The target is a type II toxin-antitoxin system RelE/ParE family toxin from Streptomycetaceae.

Target sequence: MSYRVQYTNQAEDGLKPLSAAQIRTFKNAVDSSIGRDPYSSGSSQVGNDRDRREATVSGVFVRYTVSAGVLVVTVTRTVAW

Starting minibinder: SRRRRIRNAARYLLRFGREIEAGTSPDVTPRFTATVAAFISLFLREHGHLVSDRTRRELERLLRKAQAALA

The two are predicted to dock like this:
Amino acid sequence: MSYRVQYTNQAEDGLKPLSAAQIRTFKNAVDSSIGRDPYSSGSSQVGNDRDRREATVSGVFVRYTVSAGVLVVTVTRTVAW
Amino acid sequence: SRRRRIRNAARYLLRFGREIEAGTSPDVTPRFTATVAAFISLFLREHGHLVSDRTRRELERLLRKAQAALA
């Protein structure tokens, strides 16, 4: 069972330094990592909220929230160069 | 185009660096700050000659602010 990953406009803006191919590779990597297990040891929670998390995927900083009741991950911030 | 991506990178690194400096966003964590600092440093090394002097100096200033925030 895997999570559906969606991206806010702010998250999409952070990917603008990347080429289309790099974005595709990044999003595929997110699907296969965070999408498969959003709580894996490669991520860390932000503050006291287990569902507000951050990680590095394909050299890109990713901030996301987990809506486990509906199996959705929402990526809210990215930082790429 | 490659030039467009370089301009985008500079624009977003300036924005993120200023967000760290302001210190008002709950999105600014140590990992966010470390990432932005590393990317500004890499950007200046690889593309600093491709931006205006004003942009380069501002990125240098923001890098110092981000590094200080991590110390």

All structures and binding outcomes here are computer predictions, not measurements.

## Step 1

Problem: Binder Tyr12 touches target Asp13 and Lys16, Asp27 forms salt bridges with target Arg52, Arg63 and Arg77, Phe32 meets target Phe61 and Val79, and Leu42 meets target Trp81. Do Tyr12Thr, Asp27Arg, Phe32Tyr and Leu42Arg help or harm binding?

Solution: They greatly harm predicted binding, so the start remains the running best. No reliable pose emerges, plausibly because the target's arginines repel Arg27.

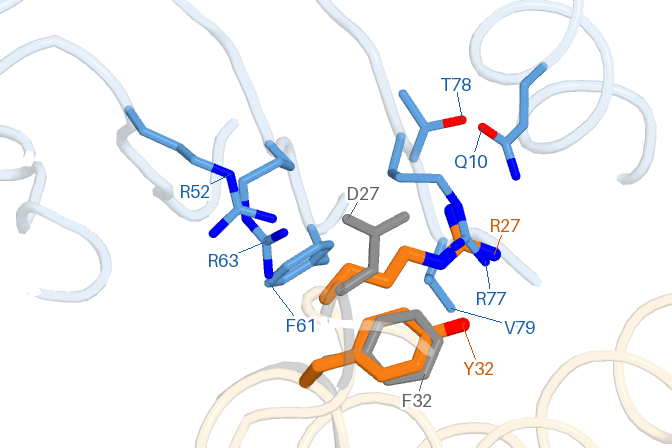
Asp27Arg and Phe32Tyr overlaid on the earlier pose near target Arg52, Phe61 and Arg63, with old side chains gray, new ones orange and target residues blue. Each close-up shows one of several predicted models, with close polar atoms joined by dashes; the discussion ignores those that don't recur across predictions.

## Step 2

Problem: Binder Arg31 pairs with target Glu54, Asp27 with the target arginines, and Leu42 and Phe43 touch target Trp81. Are Asp27Arg, Arg31Ile, Leu42Ile and Phe43His bad news?

Solution: Yes, very bad news for predicted binding. The binder's placement becomes uncertain, perhaps because both sets of charge pairs are disrupted.

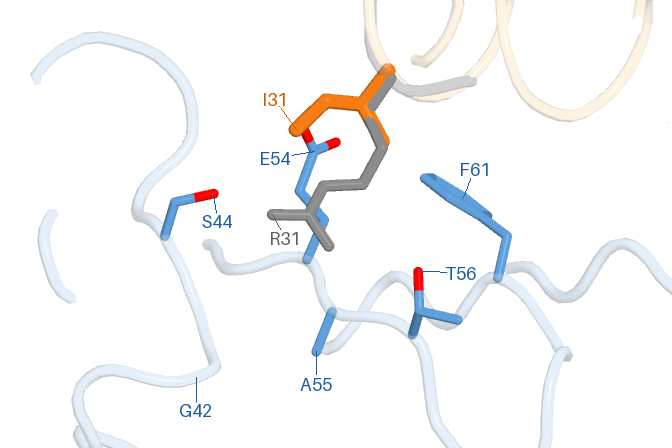
Arg31Ile overlaid on the earlier pose near target Glu54 and Phe61.

## Step 3

Problem: In binder helix 2, Phe39 covers target Val79, Ala80 and Trp81, sharing the last with Leu42. Could Phe39Gln and Leu42Arg weaken the interaction?

Solution: Yes, they are predicted to weaken it. Both still touch Trp81, and Gln39 hydrogen-bonds to its backbone, which probably cannot replace the lost packing against Val79 and Ala80.

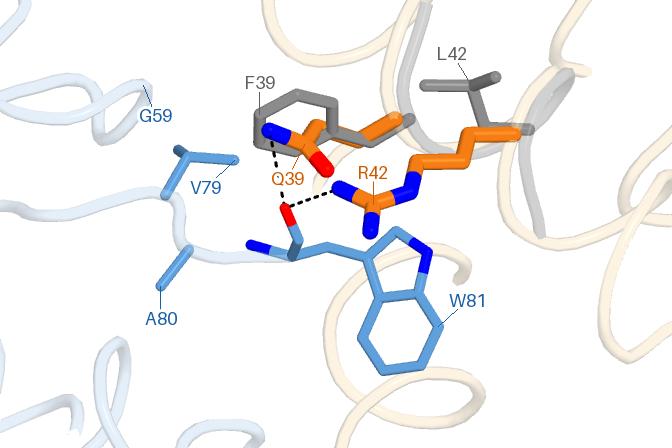
Phe39Gln and Leu42Arg beside target Val79, Ala80 and Trp81.

## Step 4

Problem: Binder Asp27 engages the target arginines, Val36 touches target Val79, and Leu42 and Glu46 touch target Trp81. Do Asp27Leu, Val36Phe, Leu42Lys and Glu46Asn damage binding?

Solution: They do; predicted binding suffers severely. Without a dependable pose, lost salt bridges and crowding by Phe36 are only possible causes.

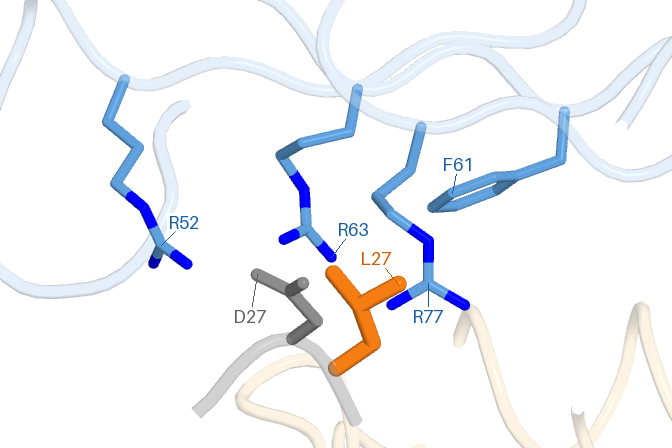
Asp27Leu overlaid on the earlier pose near target Arg52, Arg63 and Arg77.

## Step 5

Problem: Binder Phe39 spans target Val79 to Trp81, which Leu42 also touches. Do Phe39Arg and Leu42Arg improve or worsen binding?

Solution: They worsen it in the prediction. Arg39 hydrogen-bonds to the backbone of target Gly59 but leaves Val79 and Ala80, again suggesting that this patch prefers hydrophobic cover.

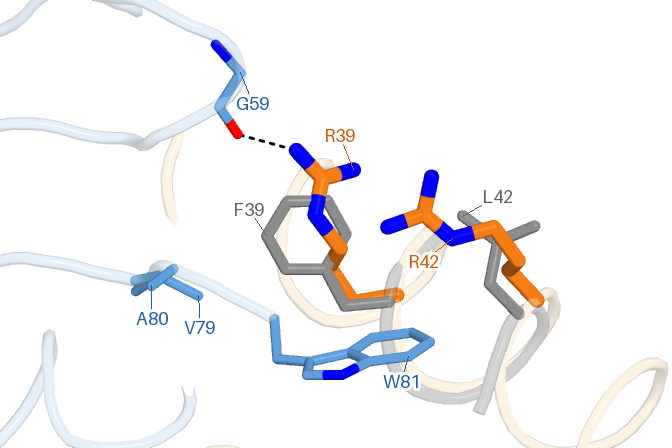
Phe39Arg and Leu42Arg beside target Gly59 and Trp81.

## Step 6

Problem: Phe16 in binder helix 1 rests on target Val79, while Ala38 has no lasting target contact. Do Phe16Tyr and Ala38Lys help or harm?

Solution: They help predicted binding, and both enter the running best. Tyr16 keeps the Val79 contact, Lys38 finds no steady partner, and binder Tyr12 and Arg15 gain polar bonds to target Asp13. The benefit may therefore be indirect.

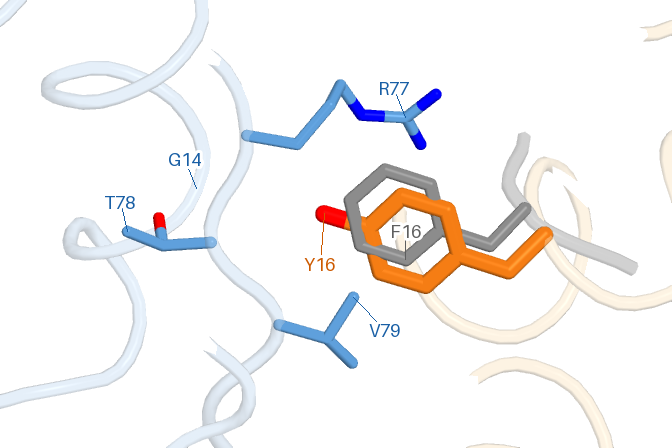
Phe16Tyr beside target Thr78 and Val79.

## Step 7

Problem: Thr29 in the binder's loop hydrogen-bonds to target Glu54, and Thr35 touches target Phe61. Are Thr29Trp and Thr35Asp bad news?

Solution: Yes, predicted binding falls sharply, leaving no trustworthy pose. Tryptophan may be too bulky here, and aspartate probably suits the nonpolar Phe61 ring poorly.

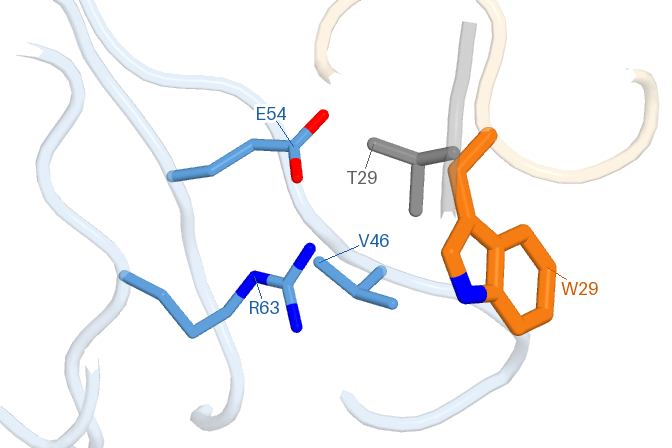
Thr29Trp overlaid on the earlier pose near target Glu54 and Arg63.

## Step 8

Problem: Binder Glu19 forms a salt bridge with target Arg77, and Leu42 touches target Trp81. Could Glu19Tyr and Leu42Met weaken the interaction?

Solution: Yes, a large weakening is predicted. Met42 still meets Trp81, but Tyr19 only grazes Arg77, which also loses its bridge to binder Asp27. Leaving that arginine without either acid is the likely cost.

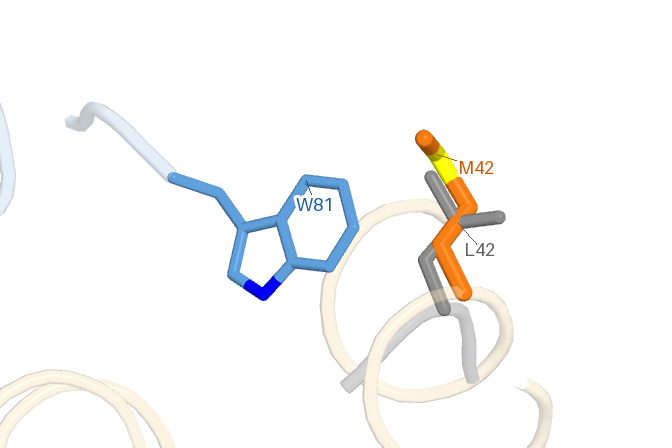
Leu42Met beside target Trp81.

## Step 9

Problem: Binder Arg31 bonds to target Ser44, Thr56 and Glu54, while Phe39 covers target Val79 to Trp81. Do Arg31Lys and Phe39Leu damage binding?

Solution: They do; modelled binding suffers. Both keep their packing partners, but Lys31 loses the polar bonds and Leu39 offers less surface. Either could be responsible.

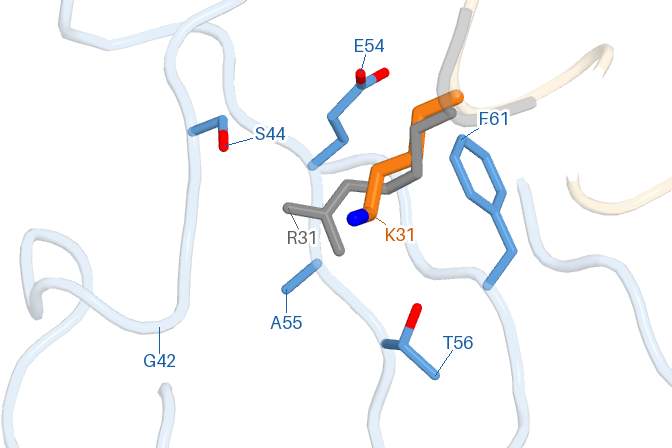
Arg31Lys beside target Ser44, Glu54 and Thr56.

## Step 10

Problem: Binder Asp27 bridges the target arginines, and Leu42 lies against target Trp81. Do Asp27Glu and Leu42Phe improve or worsen binding?

Solution: They worsen predicted binding. Phe42 stays on Trp81, while Glu27 keeps a backbone hydrogen bond to target Arg63 but loses the salt bridges. Side-chain length seems to matter alongside charge.

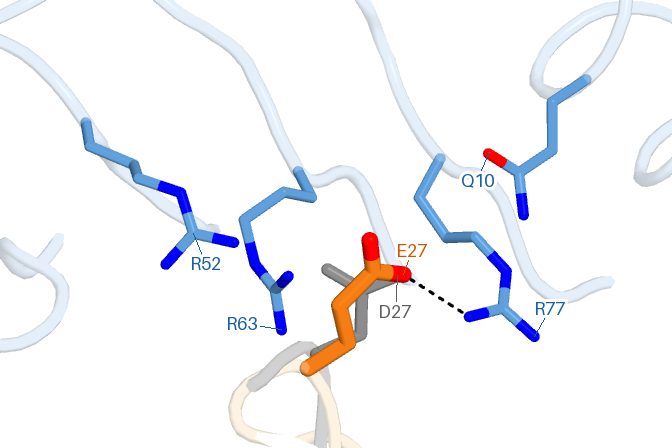
Asp27Glu beside target Arg52, Arg63 and Arg77.

## Step 11

Problem: Binder Arg31 bonds to target Ser44, Thr56 and Glu54 and, like Thr35, touches target Phe61. Do Arg31Ala and Thr35Ala help or harm?

Solution: They greatly help predicted binding, and both join the running best. Ala35 stays on Phe61, while Ala31 hardly reaches the target. These local contacts do not explain the gain. Smaller side chains may let the binder settle differently, since its helix 1 gains contacts with target Lys16, Leu18 and Trp81.

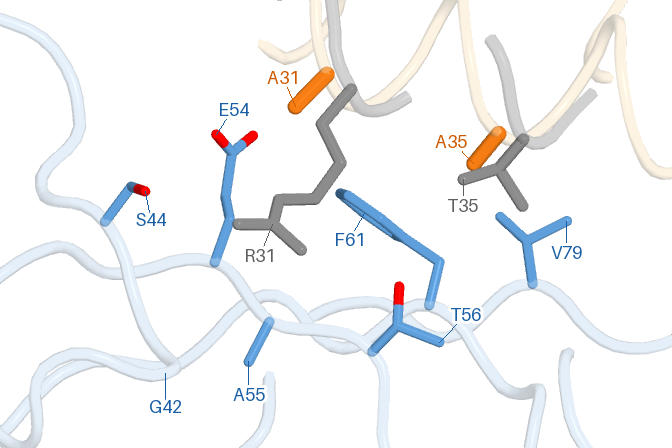
Arg31Ala and Thr35Ala beside target Glu54 and Phe61.

## Step 12

Problem: Ser25 in the binder's loop has no steady target partner, and Leu42 touches target Trp81. Are Ser25Asp and Leu42Arg bad news?

Solution: Yes, computed binding is far worse. Asp25 pairs with target Arg77, but binder Asp27 loses that same bridge. Arg42 still touches Trp81, where its charge may be unwelcome.

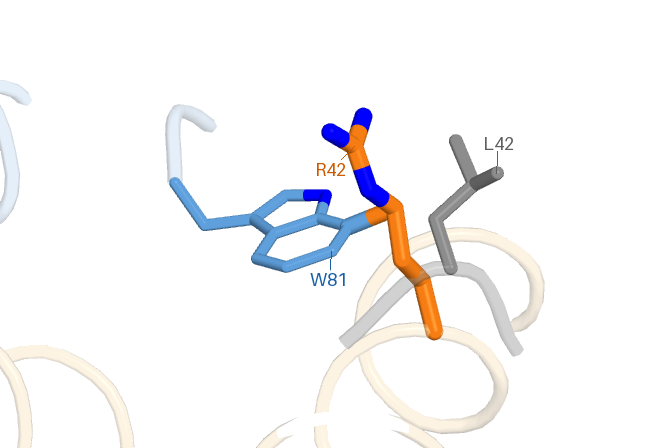
Leu42Arg beside target Trp81.

## Step 13

Problem: Binder Asn8 rests against target Lys16, and Leu42 against target Trp81. Could Asn8Asp and Leu42Arg weaken the interaction?

Solution: Yes, they are expected to weaken it greatly. Asp8 only brushes Lys16 despite the opposite charge, while Arg42 adds a hydrogen bond to the Trp81 backbone. That bond may not repay the loss of a hydrophobic leucine.

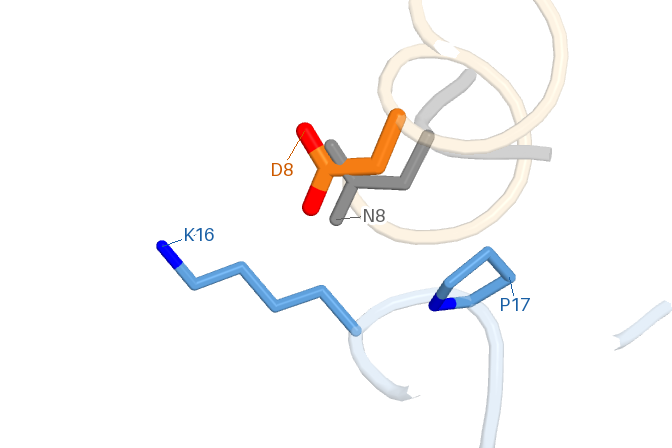
Asn8Asp beside target Lys16 and Pro17.

## Step 14

Problem: Binder Asn8 touches target Lys16, Ala35 meets target Phe61, and Phe39 covers target Val79 and Trp81, which Leu13 grazes. Do Asn8Asp, Leu13Ala, Ala35Thr and Phe39Tyr damage binding?

Solution: They do; predicted binding suffers badly. Thr35 and Tyr39 keep their partners, but Asp8 and Ala13 have none, and binder Arg5 and Ala9 leave target Pro17. Leu13 may have helped position helix 1.

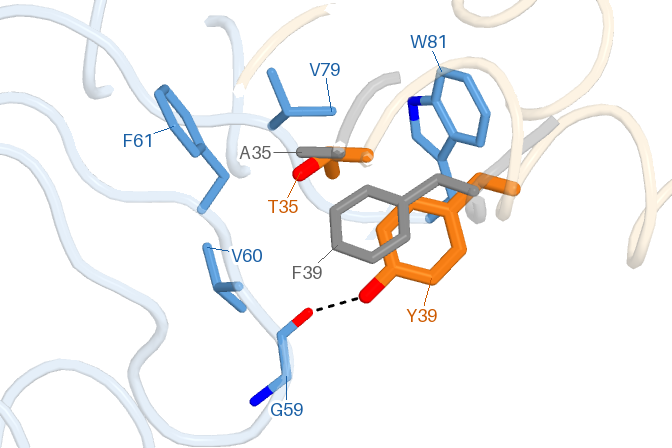
Phe39Tyr and Ala35Thr beside target Phe61, Val79 and Trp81.

## Step 15

Problem: Binder Asn8 and Tyr12 touch target Lys16, and Tyr12 also meets target Asp13. Do Asn8His and Tyr12Asn improve or worsen binding?

Solution: Neither; the prediction looks neutral, and the running best stays. His8 keeps the Lys16 contact, Asn12 hydrogen-bonds to the Asp13 backbone, and binder Arg15 pairs with Asp13, perhaps offsetting the lost ring.

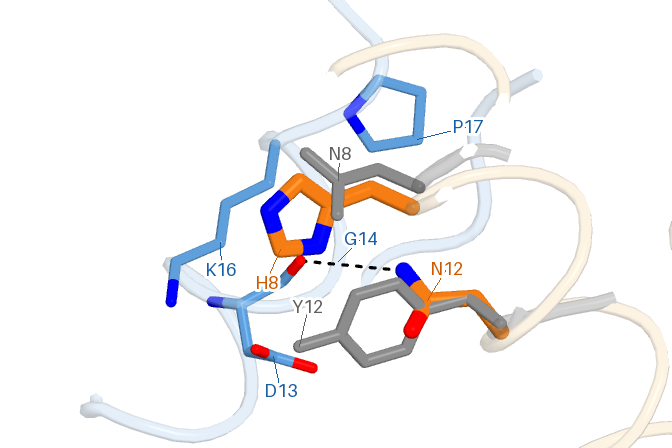
Tyr12Asn and Asn8His beside target Asp13 and Lys16.

## Step 16

Problem: Binder Tyr12 touches target Asp13 and Lys16, while Arg15, Ser41 and Lys65 lack steady target contacts. Do Tyr12Leu, Arg15Ser, Ser41Ala and Lys65Val help or harm?

Solution: They help modelled binding, and all are carried forward. Leu12 nestles against target Asp13, Gly14 and Pro17, and binder Arg11 pairs with Asp13. Leucine may fit better, though the other edits could contribute without touching the target.

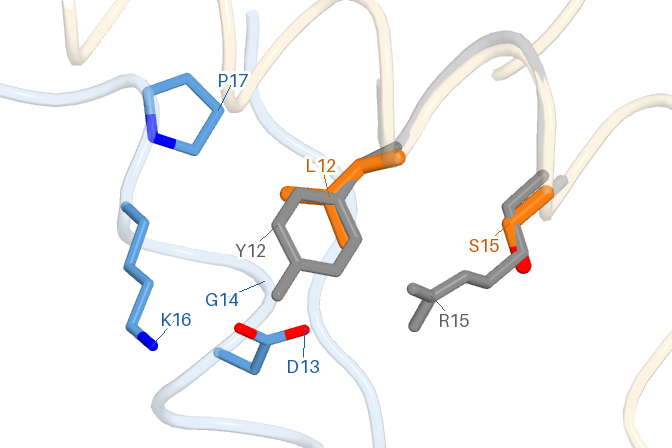
Tyr12Leu and Arg15Ser near target Asp13, Gly14 and Pro17.

## Step 17

Problem: Binder Asn8 touches target Lys16, and Leu12 meets target Asp13, Gly14 and Pro17. Are Asn8Asp and Leu12Asn bad news?

Solution: No, predicted binding is about the same, and the running best stays. Asp8 still touches Lys16, and Asn12 trades packing for a hydrogen bond to the Asp13 backbone. This suggests that Asn8Asp need not explain the earlier losses.

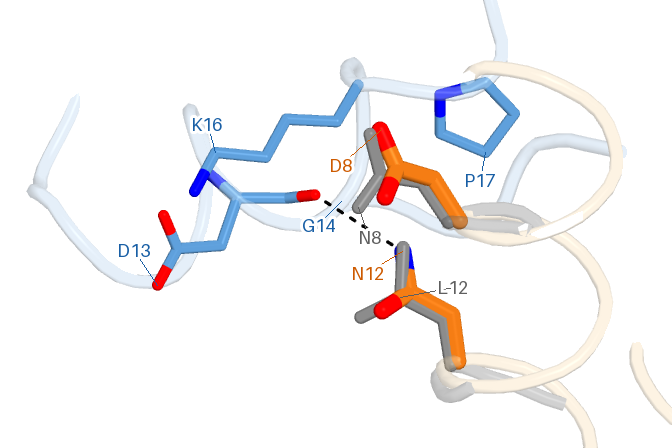
Leu12Asn and Asn8Asp beside target Asp13 and Lys16.

## Step 18

Problem: Binder Arg5 lies along target Pro17, Leu18 and Ser19, and Asp27 bridges the target arginines. Could Arg5Leu and Asp27Trp weaken the interaction?

Solution: Yes, weaker binding is predicted. Leu5 keeps the same partners. Trp27 lies against target Arg63, Thr76 and Arg77, which probably cannot compensate for the lost salt bridges.

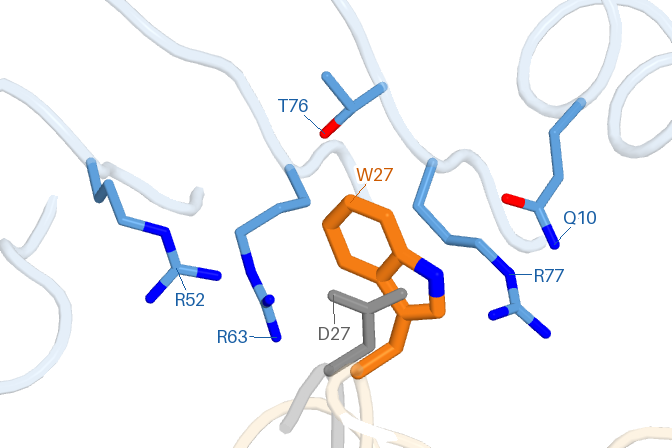
Asp27Trp beside target Arg63, Thr76 and Arg77.

## Step 19

Problem: Binder Leu12 meets target Asp13, Gly14 and Pro17, and Ser15 has no steady partner. Binder Tyr16 touches target Val79 and hydrogen-bonds to the Thr78 backbone, while Ala31 grazes target Glu54 and Phe61. Do Leu12Lys, Ser15Arg, Tyr16Phe and Ala31Arg damage binding?

Solution: They do; predicted binding drops steeply. Lys12 pairs with Asp13 and Arg31 regains its polar network, but Phe16 lacks the Thr78 bond and binder Arg5 loses its packing. As in step 11, a long residue at 31 may hinder the overall fit, though neither step isolates it.

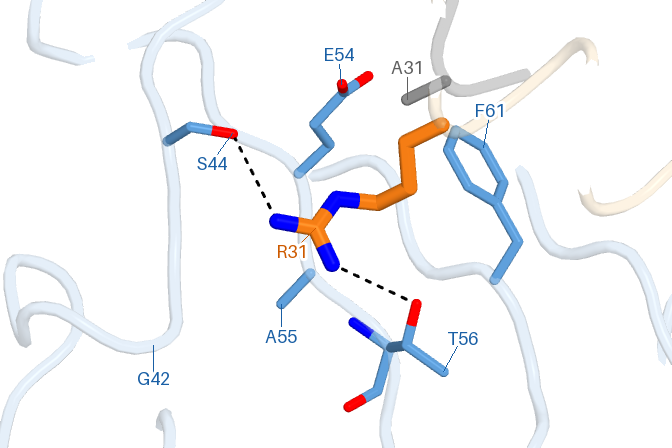
Ala31Arg beside target Ser44, Glu54 and Thr56.

## What the predictions favor

The overall best design comes from step 16 and is predicted to bind far better than the start. It carries Tyr12Leu, Arg15Ser, Phe16Tyr, Arg31Ala, Thr35Ala, Ala38Lys, Ser41Ala and Lys65Val.

Final sequence: SRRRRIRNAARLLLSYGREIEAGTSPDVTPAFTAAVAKFIALFLREHGHLVSDRTRRELERLLRVAQAALA

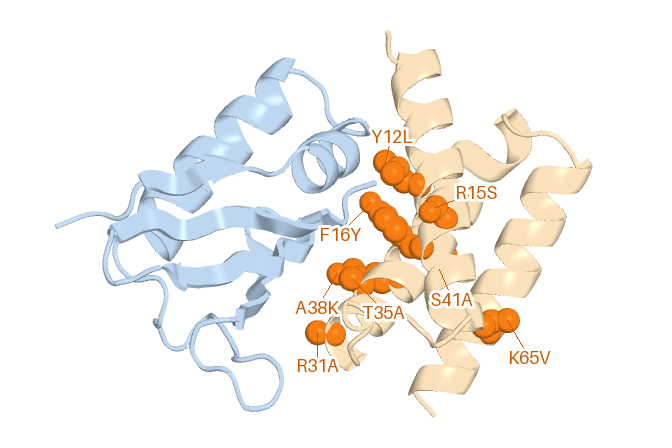
The final complex, with the target pale blue, the binder pale orange and changed side chains as orange spheres.

The predictions favor acids facing the target's arginines: a short aspartate at binder position 27 for Arg52, Arg63 and Arg77, and glutamate at 19 for Arg77. Nearby, binder Thr29 supplies hydrogen bonds to target Glu54 and Arg63. The target's Phe61 and Val79 to Trp81 appear to want hydrophobic cover, provided by binder Tyr16, Phe32, Phe39 and Leu42. Small side chains are favored at 31 and 35 together, while position 12 accepts either leucine packing or an asparagine hydrogen bond near target Asp13.

The predictions argue against replacing those acids, adding bulk at 29, or putting charge at 35, 39 or 42, although every edit is tested in combination with others. Extra polar bonds are not worth pursuing when they appear to cost packing elsewhere.